Student: How does a small helical binder fit a site where acidic and basic side chains lie among nonpolar ones? Burying a charge costs it its water, so I expect placement to matter. The target is a putative DNA polymerase III subunit epsilon from Negativicutes, possibly one domain of it.

Target sequence: MMNFAAIDFETATGCRNSACSVAVTAVEDGQMKDVYYTLIQPPMNKYNYFNVQIHGITPQDTKNAPTFAEIWPELKSHLEGRIVVAHNARFDMSVLSACLATEGLAAPDFSYCDTVAIARKAWPFLENHKLDTVGTHLHIDFQHHNAMDDARTCAAIPLAAGQELKEDSLESLAKKLGINVCVFGRKGYRR

The starting minibinder, 63 residues long: MSEAERFLAEARRIVRRSRAAGGRYDGEYQDALYDLIFAASDALPPDDDDLDAILYLFKIFFH

Structure prediction before any mutation:
């Protein structure tokens, strides 16, 4: 049975430390569960116009939201000791790393894997491997740029690929597909 | 140009071509930018500002 966590960040600006929301969907013994969602007040509560147009989160929404330092203990509890997945995981890992560094917080203990890589290997015939395209293939009702829906759709990727390929762990799925599982906090991403 | 600047310029070219194609070949453009992210990540410091910009372009246009 599969066990992992899917994470999705939204950011307020192009700066990697500007997380303004985070969602986590846990998969425990193959069962999806939405375990965490919060808004985050980004540094100086500052937003780029284009980011707001993409995800709809505004300075008004986050003016009284907790800071990254305040939400970190609970977020950490959903990631530590697990394999974490994200769609283009280098982005979410860069965001997390930058937020931790800005707050002087230690790196947690987890490994991560990229659902773009999984989807490319599992469904090479799709026109692309954007989250909404893969979600449509998997018959998921999907509100684009909603962090919780994005995290849930991301979690469905290793579950569905594992069912199709008869792999009942994320580790064995990644090995079968030739996809790296990386340790968070190490330099660089390995293929 | 620096190596980081060359990677970012290529990322922007991929996005520009994708937008000009109006969604045609988005799988090929997504694959190209994704592969560029691996190459840039291997070549650049993990906190490089141009690498961050490349990752952001993927999040905006191909996530």
């Amino acid at each position: 049975m599969m066990n992992f966590a899917a994470i999705d960040f939204e950011t307020a600006t192009g700066c990697r430390n500007s997380a303004c929301s985070v969602a986590v969907t846990a998969v425990e013994d193959g069962q999806m569960k939405d375990v965490y969602y919060t808004l985050i007040q980004p540094p100086m509560n500052k937003y780029n116009y284009f980011n707001v147009q993409i995800h709809g989160i505004t300075p008004q929404d986050t003016k009284n939201a907790p800071t990254f330092a305040e939400i970190w203990p609970e977020l950490k509890s959903h990631l530590e000791g697990r394999i974490v997945v994200a769609h283009n995981a280098r982005f979410d890992m860069s965001v997390l790393s930058a937020c931790l560094a800005t707050e002087g917080l230690a790196a947690p203990d987890f490994s991560y894997c990229d659902t773009v890589a999984i989807a490319r290997k599992a469904w090479p015939f799709l026109e692309n491997h954007k989250l909404d395209t893969v979600g449509t293939h998997l018959h998921i009702d999907f509100q684009h740029h909603n962090a919780m829906d994005d995290a849930r759709t991301c979690a469905a990727i290793p579950l569905a690929a594992g069912q199709e390929l008869k792999e009942d762990s994320l580790e064995s799925l990644a090995k079968k597909l030739g996809i790296n599982v990386c340790v968070f906090g190490r330099k660089g991403y390995r293929r | 140009m620096s190596e980081a600047e060359r990677f970012l310029a290529e990322a922007r070219r991929i996005v520009r071509r994708s937008r000009a194609a109006g969604g045609r070949y988005d799988g090929e453009y997504q694959d190209a930018l994704y592969d560029l992210i691996f190459a840039a990540s291997d070549a650049l410091p993990p906190d490089d500002d141009d690498l961050d910009a490349i990752l952001y372009l993927f999040k905006i246009f191909f996530h």

Tutor: The binder meets that mixed surface mainly with its second and third helices. All structures and binding effects discussed here are inferred by computation, and none is measured. Each trial makes one mutation in the running best and is compared with it.

Student: What does F61Y do in the third helix?

Tutor: Predicted affinity decreases sharply. F61 only grazes target K130, and with tyrosine the binder has no reliable placement. So faint a contact doesn't explain the loss. The start remains the running best.

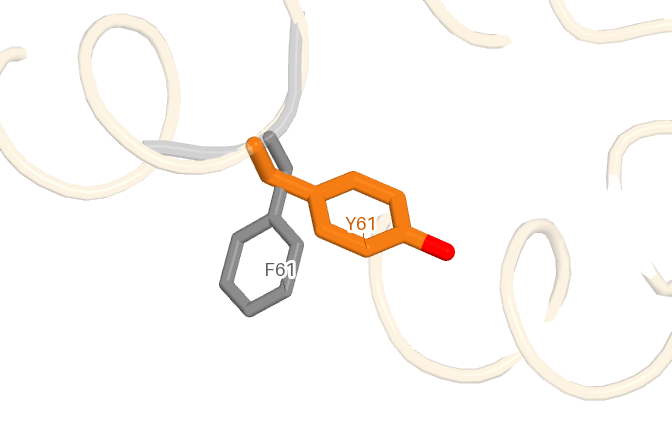
F61Y laid onto the earlier pose, with the old side chain gray and the new one orange; target residues, blue in close-ups, are too distant to appear. Only one of the repeated predictions is pictured each time, with dashes for its possible hydrogen bonds; some don't hold up in repeat predictions, and the text doesn't count them.

Student: What about D26W in the second helix?

Tutor: It is predicted to bind far worse. D26 forms a salt bridge with target K130. Tryptophan lies against target N128, H129 and K130 but cannot pair charges, and the binder shifts, redirecting hydrogen bonding by its Q30 and Y34 toward target N88. The added surface apparently cannot make up for this, so D26 stays.

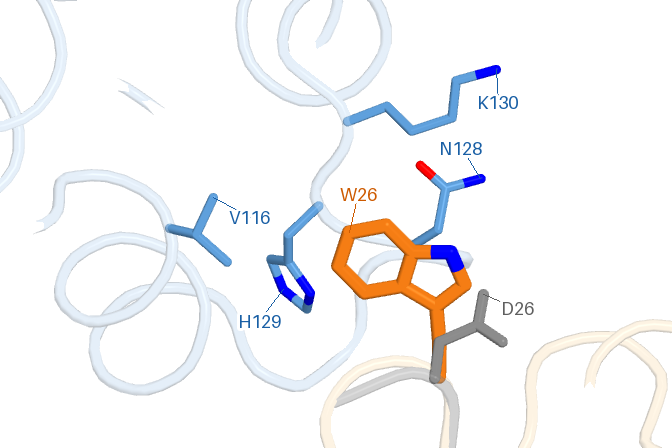
D26W with target V116, N128, H129 and K130, the old binder laid onto the new pose.

Student: And D47Q, in the loop between those helices?

Tutor: This mutation is expected to help, and it joins the running best. Both side chains merely brush target R16, so the contacts leave the gain unexplained.

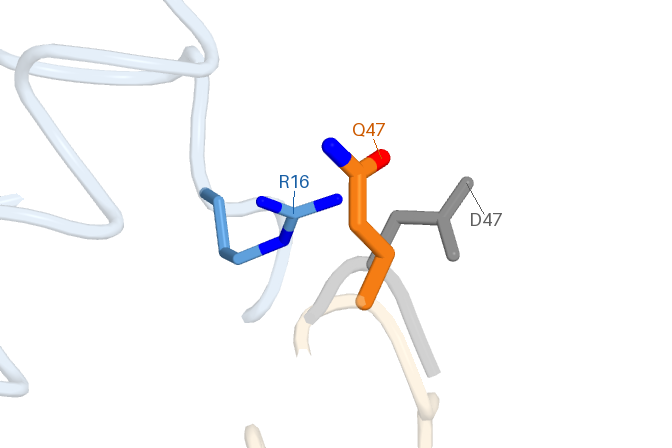
D47Q beside target R16.

Student: How does F38D fare in the second helix?

Tutor: It is expected to hurt badly. F38 rests against target R90 and R191, whereas aspartate hardly reaches R90. Binder Q30 and Y34 also lose packing. An acid here may unsettle the helix's fit without earning a salt bridge. F38 is kept.

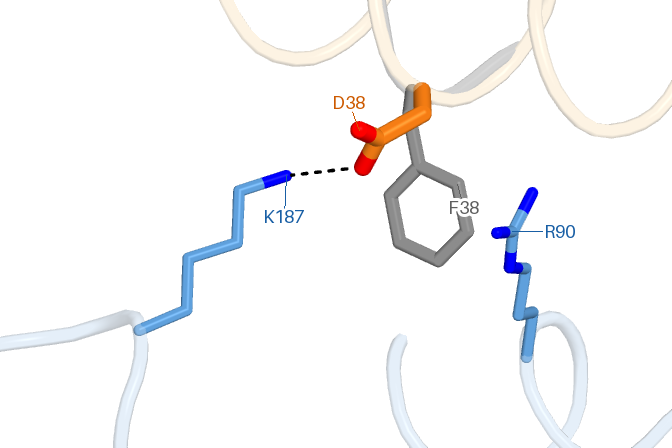
F38D with target R90 and K187, the old binder laid onto the new pose.

Student: What happens with Q30E on the same helix?

Tutor: Predicted affinity decreases, so Q30 stays. Glutamate keeps the hydrogen bond to the backbone of target H129 and adds contacts, including a salt bridge to target R120. However, binder D35 loses its own bridge to R120, and binder Y34 loses its hold on target D114. The new acid may compete with an existing network.

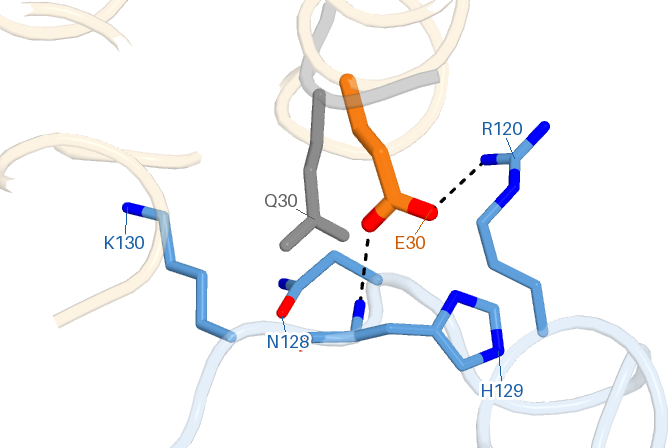
Q30E among target R120, N128, H129 and K130.

Student: And I60N in the third helix?

Tutor: That is expected to be a much weaker binder. I60 nestles against target F50 and I54, while the asparagine variant has no dependable pose. A polar amide probably suits this oily patch poorly.

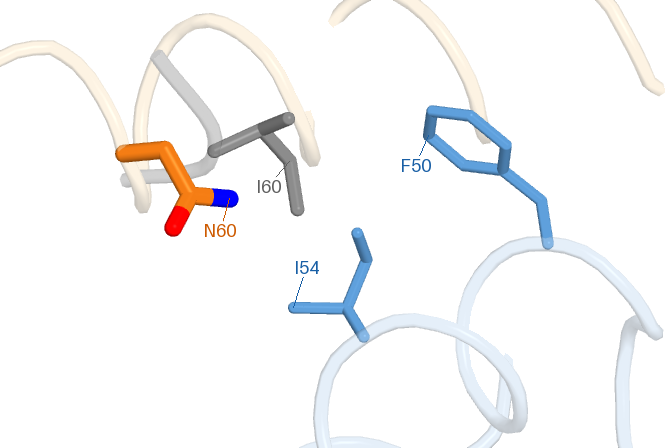
I60N near target F50 and I54.

Student: What does L55F do on that helix?

Tutor: Predicted affinity decreases steeply. L55 fits against target R90 and F91, and with phenylalanine no convincing complex emerges. Both side chains are hydrophobic, so the larger, rigid ring may simply not fit.

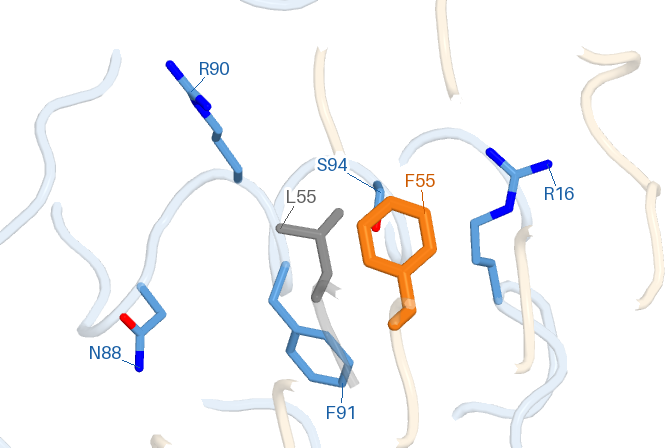
L55F with target R16, N88, R90, F91 and S94.

Student: How about its neighbor, Y56Q?

Tutor: It is predicted to bind much worse. Y56 both leans on target N51 and hydrogen-bonds to it. Glutamine can make hydrogen bonds too, yet the variant cannot be placed reliably, which suggests that nonpolar bulk matters here.

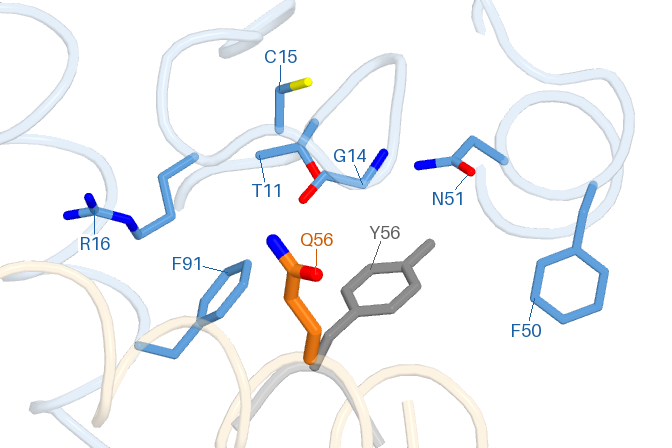
Y56Q laid onto the earlier pose, near target residues including F50, N51 and F91.

Student: And D52Q, earlier in that helix?

Tutor: This is expected to hurt greatly. D52 makes a salt bridge with target R16 and a hydrogen bond to target S94. The variant's pose is uncertain, but glutamine may give up the charge pair with little in return. The running best still carries only D47Q.

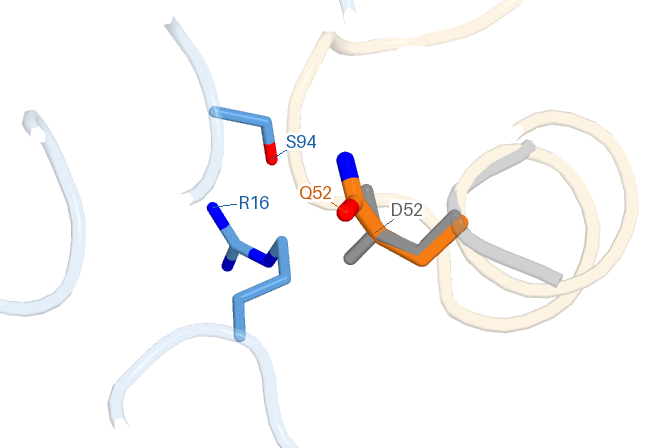
D52Q laid onto the earlier pose, beside target R16 and S94.

Student: What does F61Y do now that Q47 is present?

Tutor: Predicted affinity increases, and Y61 is carried forward. It skims target F50 as well as K130, too little to explain the gain. The same mutation was strongly disfavored in the starting design, so a prediction need not transfer between backgrounds.

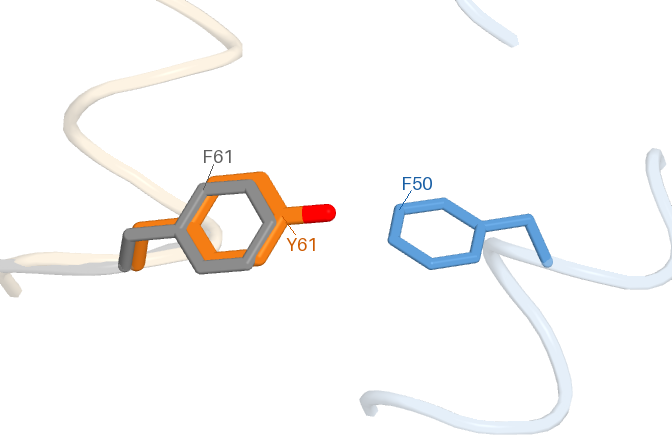
F61Y near target F50.

Student: What about D35W in the second helix?

Tutor: The variant is expected to be a far weaker binder. D35 pairs with target R120, and tryptophan leaves the binder without a credible pose. A bulky ring may be hard to accommodate at this polar contact. D35 stays.

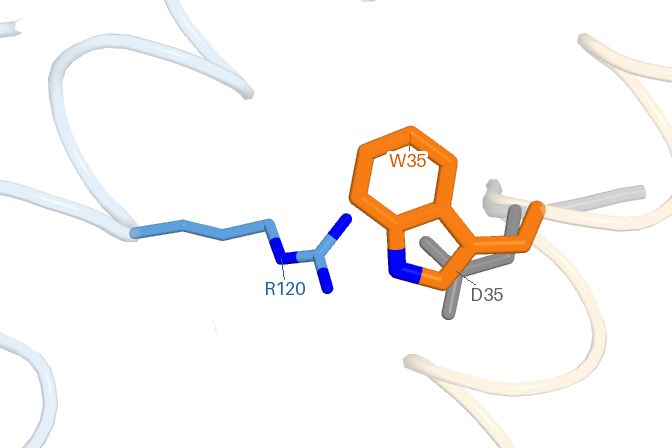
D35W laid onto the earlier pose, beside target R120.

Student: How does D52F fare?

Tutor: It is predicted to bind better and becomes the running best. Phenylalanine gives up aspartate's salt bridge and hydrogen bond but spreads across target G14, C15, R16, F91, S94 and V95. Binder L55 also gains a backbone hydrogen bond to target N88. Broad packing plausibly repays the lost charge pair, as glutamine could not.

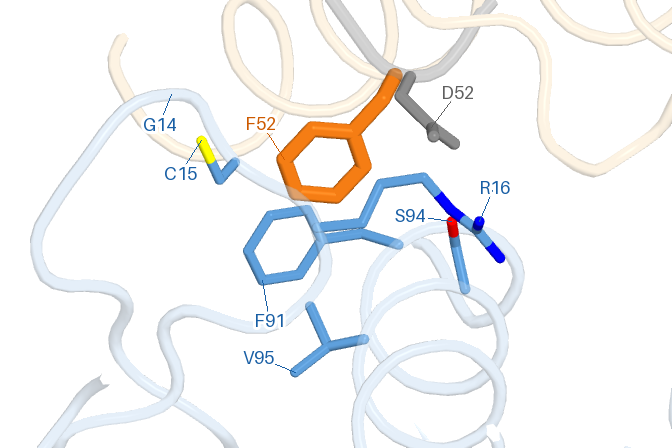
D52F among target G14, C15, R16, F91, S94 and V95.

Student: With F52 in place, what does Y56L do?

Tutor: Predicted affinity is about unchanged, so Y56 stays. Tyrosine here contacts target F50, N51 and F91, while leucine keeps only F91 and lacks the hydrogen bond to N51. Together with Y56Q, this suggests that hydrophobic character matters more than that bond, though the backgrounds differ.

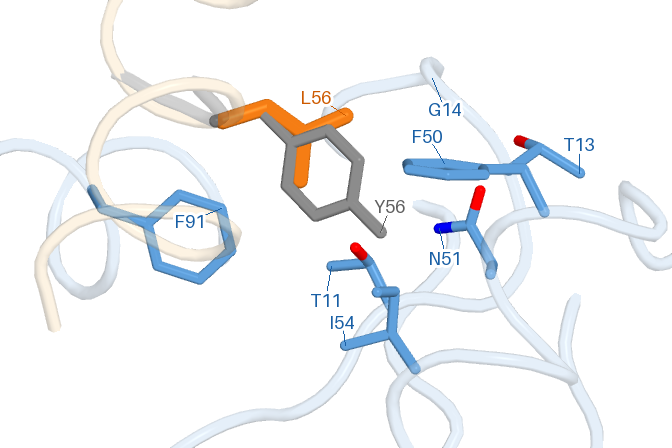
Y56L with nearby target residues including F50, N51, I54 and F91.

Student: And F58N, further along the third helix?

Tutor: It is expected to hurt. F58 lies against target N88 and V116, whereas asparagine offers only a hydrogen bond to N88. Binder Q47 and D49 gain contacts with target R16, but binder D26, D31 and L55 each lose one elsewhere. The ring's packing seems worth more than the new polar contacts, and F58 is retained.

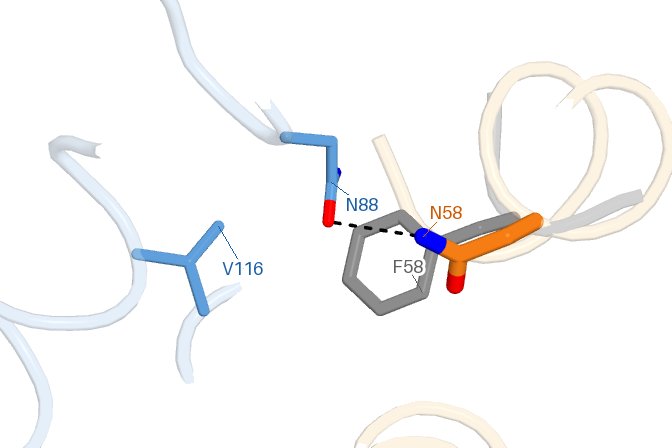
F58N beside target N88 and V116.

Student: What happens with D35N?

Tutor: It is predicted to bind about as well, and the running best keeps D35. The salt bridge to target R120 becomes a hydrogen bond. A small polar partner apparently suffices, so tryptophan's trouble is probably more than lost charge.

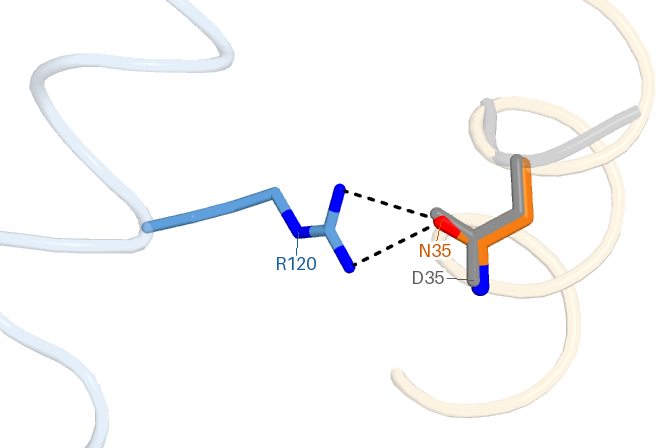
D35N beside target R120.

Student: And F38A?

Tutor: Predicted affinity holds roughly steady, and F38 stays. The ring rests on target R90, which alanine scarcely reaches. That packing looks dispensable here, hinting that F38D suffers from adding an acid more than from removing a ring.

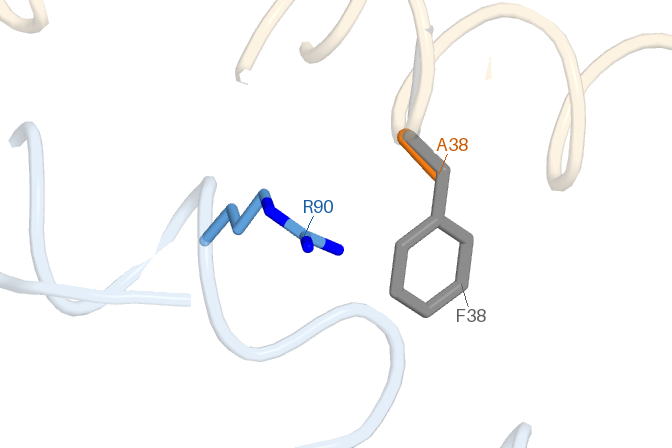
F38A near target R90.

Student: What does H63S do at the binder's tip?

Tutor: It is expected to make little difference, so H63 remains. Histidine contacts target H87, L131 and D150, with a backbone hydrogen bond to L131, while serine makes only glancing contacts. The structures don't explain why that loss is tolerated.

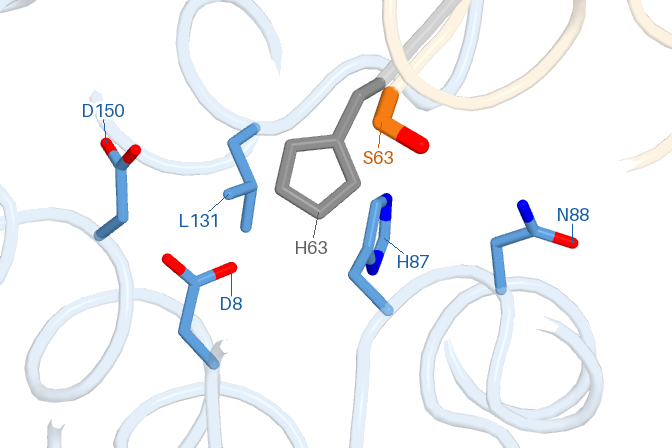
H63S with target D8, H87, N88, L131 and D150.

Student: How about F62Y in the third helix?

Tutor: It is expected to be a comparable binder, and F62 is kept. Either ring only grazes target K130, so the hydroxyl seems to have little to engage.

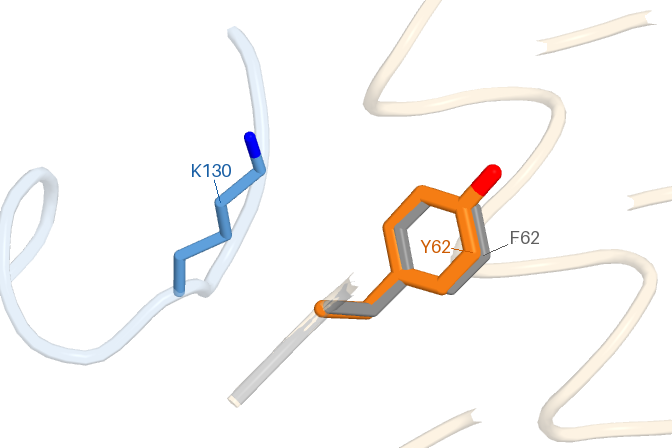
F62Y near target K130.

Student: Which design ranks highest overall?

Tutor: The one carrying D47Q, D52F and F61Y. It is predicted to bind far better than the start, with a confidently modelled interface.

Its sequence: MSEAERFLAEARRIVRRSRAAGGRYDGEYQDALYDLIFAASDALPPQDDDLFAILYLFKIYFH

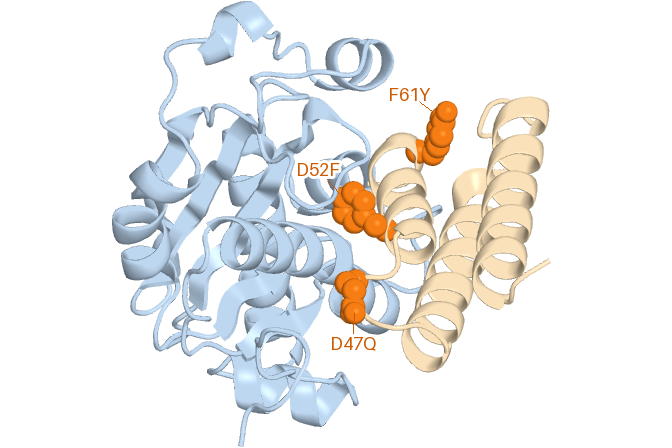
The whole final complex, target pale blue and binder pale orange, with binder Q47, F52 and Y61 as orange spheres.

Student: So what does this target want from a binder?

Tutor: The predictions favor a hydrophobic face on the third helix: phenylalanine at 52 and 58, leucine at 55, tyrosine or leucine at 56, and isoleucine at 60. Binder K59 pairs with target D8 and E10, though no trial tests it. They also favor Q47, and Y61 alongside it, for reasons the contacts leave open.

On the second helix, they favor aspartate at 26 for target K130, neutral glutamine at 30 for target H129, and a small polar residue at 35 for target R120. Positions 38, 62 and 63 tolerate alanine, tyrosine and serine respectively. The predictions argue against amides at 52, 56, 58 and 60, large rings at 26, 35 and 55, and new acids at 30 and 38, even with a target arginine nearby.